The starting design is a 116-residue nanobody, modelled against a mostly helical surface of a homolog of E. coli HemY from Enterobacteriaceae.

Target sequence: MGDRPLLWSTLGQSLMKHGEWQEATLAFRAALKQRPDAYDYAWLADALDRLHQPEEAATMRRDGLMLTLQNNNPPQ

Starting nanobody: QVQLQESGGGLVQAGGSLRLSCVASGRIGNLPFAVWFRQAPGKERKFVAAILFRYEFYAESVKGRFTISRDNAKNTVHLQMNSLKPEDTAVYYCHSKGGPTRINYWGKGTQVTVSS

Here is the predicted structure of the unmutated complex.
Amino acid sequence: MGDRPLLWSTLGQSLMKHGEWQEATLAFRAALKQRPDAYDYAWLADALDRLHQPEEAATMRRDGLMLTLQNNNPPQ
Amino acid sequence: QVQLQESGGGLVQAGGSLRLSCVASGRIGNLPFAVWFRQAPGKERKFVAAILFRYEFYAESVKGRFTISRDNAKNTVHLQMNSLKPEDTAVYYCHSKGGPTRINYWGKGTQVTVSS
């Protein structure tokens, strides 16, 4: 239970709510290491923007987009 | 039951405009991620435009002509399609990911037909 990527993502979102941008990036990276997910890429990018790292933020957003495009198999 | 429903498709002459909408039915919350795909008959489904949080992305073939936007108050995503061309003819599908477990949702598609 403690190593589920959603737990890391939830921690990161709480850290974002409290303005702890650097710590939020650590939590979102931990989530992404366990399971790549477009939500966590987008959250990480927002945290990186708050840390004034716009080039890395843009890279993370593109990674999230690419992941979304790879998962484009709708139910038939 | 949660579903995505596209609307706004139809028949339009080349050079015309259409505005597609993708509305979440049920209680899936906001649509922070939304992607429009399109599929012409006999072809693979292709990316058109995406909005991830507030950032917009476009396929090269539609840049400058199409605009994606989101209205969080209405759980709706729009695709404004201007300067339409016959090659834009396709079924347009909305895709999103939502809820606490981040479930993928797809609409059933809306037909866009652009006549020359």

All structures and binding outcomes here are predicted rather than measured. Numbering runs sequentially along each chain, not by an antibody scheme.

The binder's CDR3 sets K97 and R102 against an acidic patch around target D37, while CDR1 leans on target Y39. CDR2 covers target A42, W43 and L65, and framework side chains extend the interface to target P75. Each design is made from, and compared with, the best so far, called the reference.

Binder R102 forms salt bridges with target D37 and D40, hydrogen-bonds to S9 and rests against L6 and Y39. Is R102D a gain-of-affinity swap? No, predicted affinity falls sharply, and the binder finds no reliable position. The likely cause is repulsion, since an acid now faces two acids.

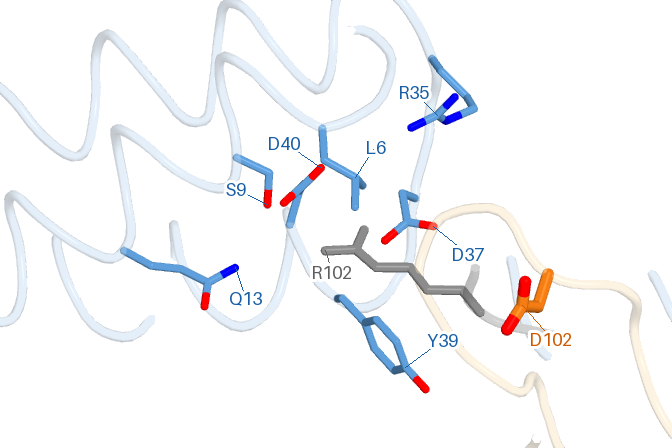
R102D near target D37, Y39 and D40, with the old side chain gray, the new one orange and target residues blue. Only one of the repeated predictions is pictured each time, with dashes for its possible hydrogen bonds; only those that persist from model to model count as bonds in the text.

How does a design fare with R102I at that same position, plus G98S at a glycine that grazes target Y39? It fares far worse in the prediction, again with no dependable placement. Isoleucine is uncharged, so simply losing arginine's interactions may be costly, though G98S could share the blame.

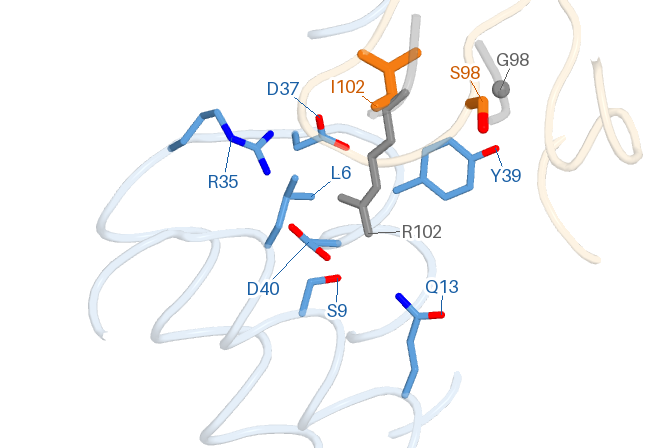
R102I and G98S, overlaid on the earlier design's pose, near target D37, Y39 and D40.

Binder L52 lies against target L65. Does the L52I design bind less well than the reference? No, it is predicted to bind far better and becomes the reference. I52 still meets target L65, while binder F53 gains target Y39 and binder R54 forms a salt bridge with target D46. Branching closer to the backbone may reseat the loop.

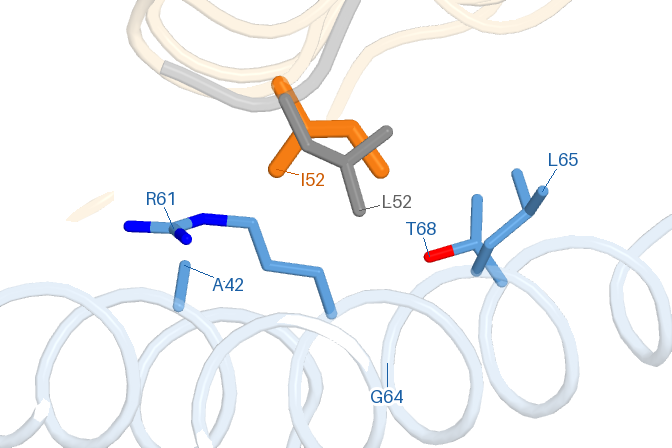
L52I beside target A42, L65 and T68.

Binder I103 has no lasting contact with the target. Does I103T enhance affinity? No, computed affinity is comparable, and the reference stays. Threonine makes no stable contact either, which probably explains the tolerance.

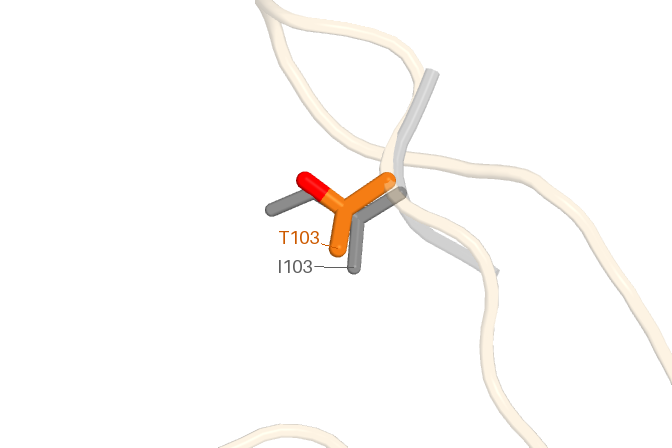
I103T, with no target residue near enough to draw.

Binder F53 sits on target Y39, A42 and W43, and binder F57 on target L65. Would F53Y with F57S be preferred? No, the reference is predicted to bind far better. Both positions keep their partners, and Y53 adds target D46, but binder Y55 loses its hydrogen bond to target D49. Added hydroxyls may suit this largely nonpolar patch poorly, though either swap could be responsible.

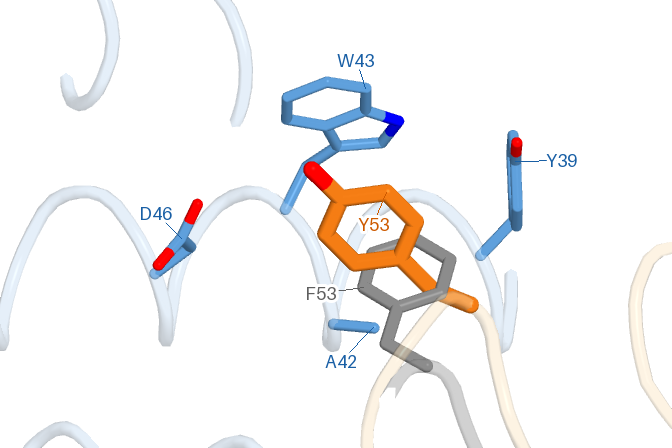
F53Y among target Y39, A42, W43 and D46.

Does F57A alone, removing the ring that covers target L65, bring a gain in affinity? No, it reduces predicted affinity. Alanine hardly reaches that leucine, suggesting that the position needs hydrophobic bulk.

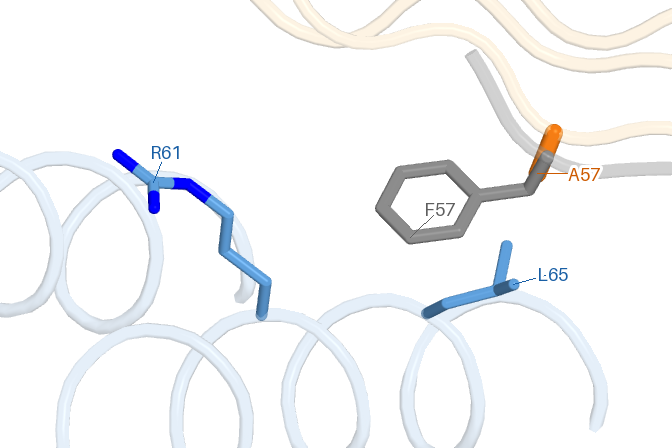
F57A beside target R61 and L65.

Binder P32 rests on target Y39, and binder G99 hydrogen-bonds to the same tyrosine through its backbone. How does P32R with G99W fare? It fares better in the model, and both swaps carry forward. R32 only brushes target W43, whereas W99 spreads across target L6, S9, Y39 and W43. Binder R102 gives up the first three of those and moves toward target R35. The broad tryptophan ring plausibly covers this patch better, but neither swap is tested alone.

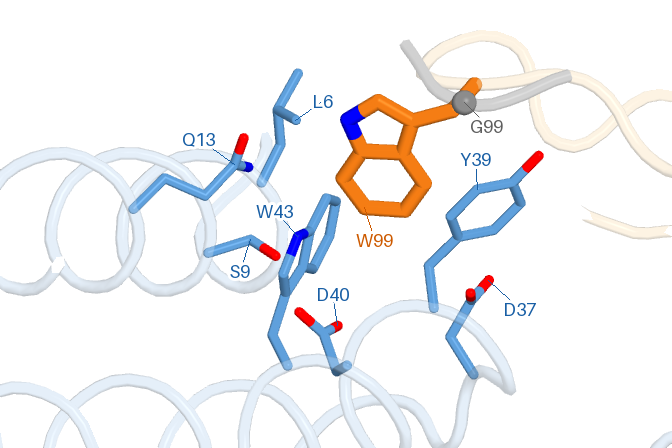
G99W among target L6, S9, Y39 and W43.

Binder H95 skims target T68, while binder I103 has no regular partner. Does H95Q with I103T bind less well? Yes, less well, by prediction. Q95 hydrogen-bonds to the backbone of target N71, but binder R54 loses its salt bridge to target D46. Since I103T was neutral earlier, H95Q is the likelier cause in this setting.

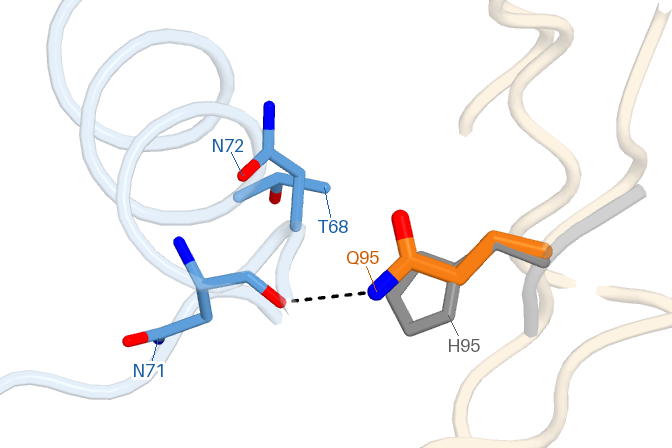
H95Q near target T68, N71 and N72.

Binder G29 makes no consistent contact, and binder P100 presses on target L6. Does G29I with P100V show enhanced affinity? No, modelled affinity is diminished. I29 remains unengaged, V100 scarcely meets target L6, and binder W99 slips off target L6 and S9. The losses around CDR3 point toward the proline swap.

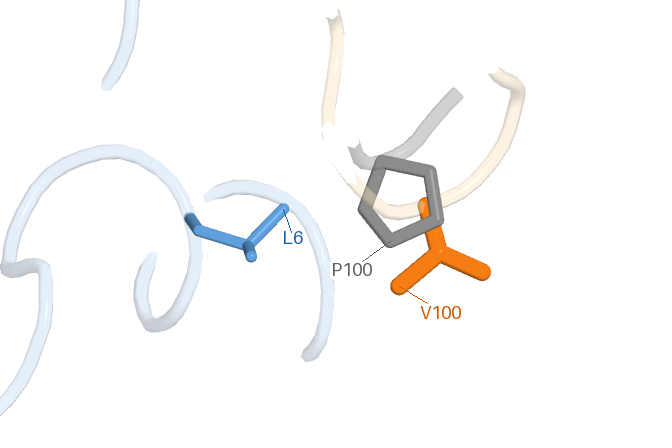
P100V, from the paired design, beside target L6.

Would P100V by itself, replacing only that proline on target L6, be preferred? No, the reference is expected to bind better. Binder W99 again loses target L6 and S9, so this swap suffices to do harm. Proline's rigid backbone probably holds the neighboring tryptophan in place.

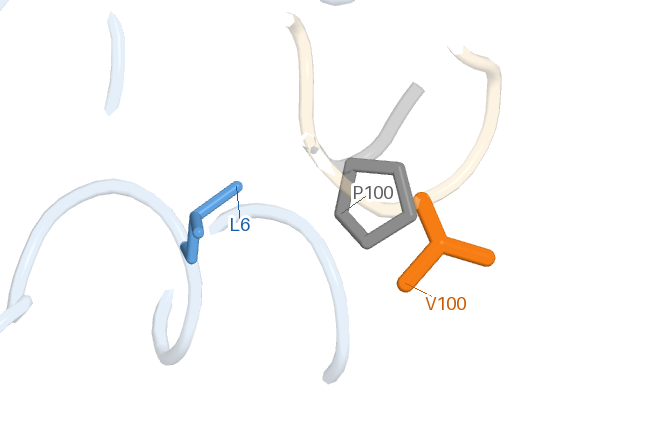
P100V alone beside target L6.

Binder K97 forms a salt bridge with target D37 and holds target Y39 through packing and a backbone hydrogen bond. Is K97L a gain-of-affinity swap? No, it greatly reduces computed affinity. Leucine keeps both interactions with the tyrosine but loses the salt bridge, which implicates the missing positive charge.

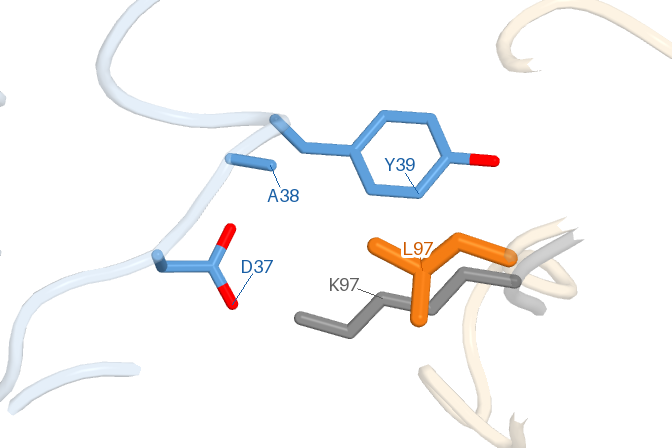
K97L beside target D37, A38 and Y39.

Binder F53 still contacts target Y39, A42 and W43, and binder H95 just reaches target T68. How does F53V with H95Q fare? It is predicted to fare better and becomes the reference. V53 keeps target A42 and W43, while Q95 has no steady partner in this model. Binder I52 now meets target A42, and binder R32 settles on target W43. Because H95Q appeared in a losing design, a closer fit around valine is a tempting explanation, but the swaps may depend on each other.

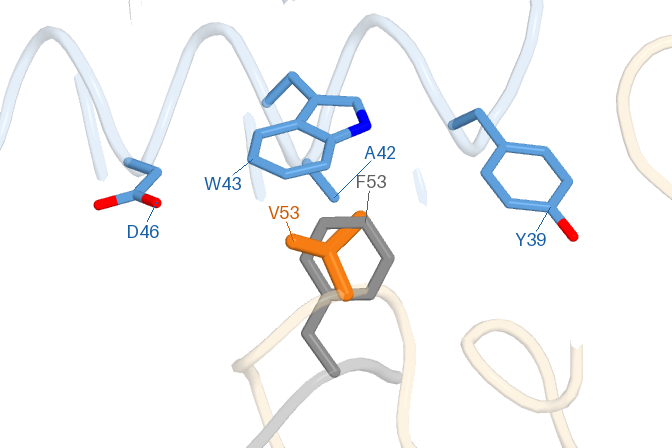
F53V among target Y39, A42, W43 and D46.

Binder R102 now bridges to target D37 while lying against the like-charged target R35, and binder N30 has no stable contact. Does N30K with R102E bind less well? Yes, far less well in the prediction. K30 finds no partner. E102 touches target L6 and pairs with target R35, but sits near target D37. Complementing that acid seems to matter more than satisfying the arginine, although N30K is not tested separately.

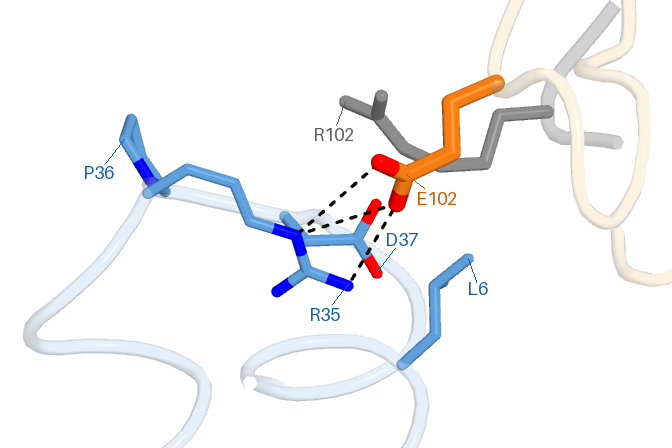
R102E near target L6, R35 and D37.

Binder F33 lies against target A38, Y39 and T68, and binder N104 grazes target N71. Does F33L with N104H enhance affinity? Yes, predicted affinity is enhanced, and both swaps are kept. L33 retains target Y39 and T68, while H104 rests on target N71 and hydrogen-bonds to N72. Those added contacts may explain the gain, though leucine could also contribute.

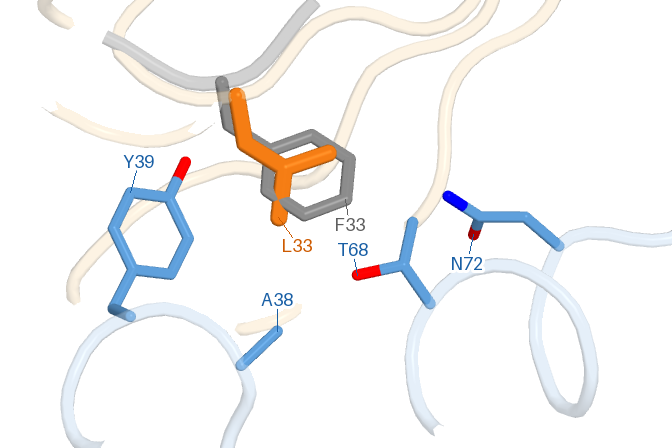
F33L among target A38, Y39 and T68.

Binder V35 lightly touches target T68, L69 and N72, and binder K97 still pairs with target D37. Would V35Y with K97Q be preferred? No, the reference binds better in the model. Y35 meets target L65 and hydrogen-bonds to T68, but Q97 offers target D37 only a neutral hydrogen bond, and binder V53 loses target A42 and W43. Lost charge fits the K97L result, and tyrosine's bulk may also displace CDR2.

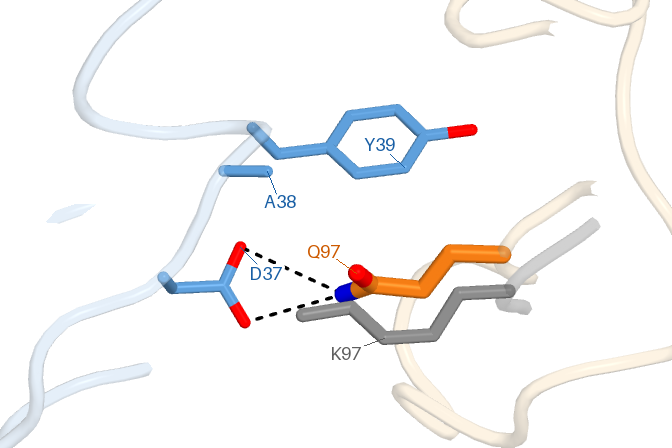
K97Q beside target D37, A38 and Y39.

Binder A50 brushes target L65, while binder Y55 nestles among target A42, A45, D46 and R61, hydrogen-bonding to D49 and the helix backbone. Does A50Y with Y55H gain affinity? No, predicted affinity drops steeply. Y50 reaches target L65 and T68, and H55 hydrogen-bonds to target D46 and R61. However, the bond to target D49 disappears, and binder V53 leaves target A42 and W43. Crowding at position 50, shorter reach at 55, or both may unseat the loop.

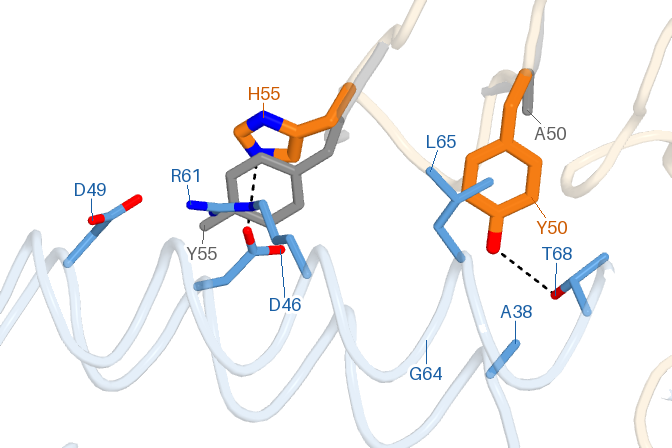
Y55H and A50Y near target D46, D49, R61, L65 and T68.

The best design overall carries P32R, F33L, L52I, F53V, H95Q, G99W and N104H. It is predicted to bind far better than the start, with a confidently modelled interface.

Final nanobody: QVQLQESGGGLVQAGGSLRLSCVASGRIGNLRLAVWFRQAPGKERKFVAAIIVRYEFYAESVKGRFTISRDNAKNTVHLQMNSLKPEDTAVYYCQSKGWPTRIHYWGKGTQVTVSS

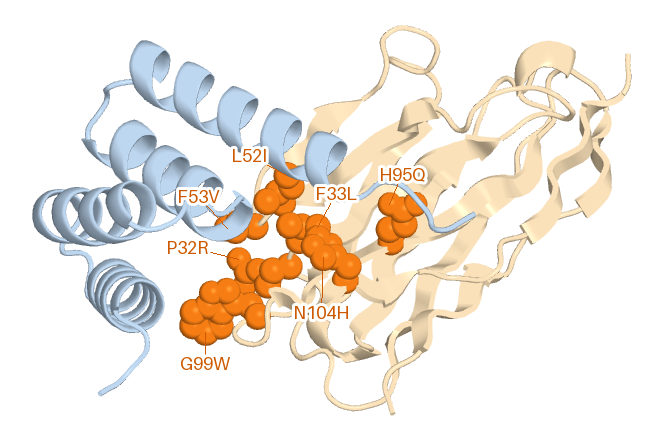
The final complex, with the target pale blue, the binder pale orange and side chains that differ from the start as orange spheres.

Against this target, the predictions favor positive charges at binder positions 97 and 102, facing target D37, and a broad aromatic at 99, followed by proline, over target L6, S9 and Y39. In CDR2 they favor isoleucine at 52 and phenylalanine at 57, with binder R54 and Y55 engaging target D46 and D49. Binder R32, L33, V53, Q95 and H104 belong to the preferred design too, though, like W99, they succeed only as members of pairs. The unchanged framework aromatics F37, F47 and W106 cover the stretch from target L65 to P75.

The predictions argue against acidic or neutral replacements for the two CDR3 charges, a small side chain at binder position 57 and valine at 100. More tentatively, they disfavor tyrosine at binder position 35, 50 or 53 and histidine at 55, where new contacts come alongside the loss of established ones in CDR2.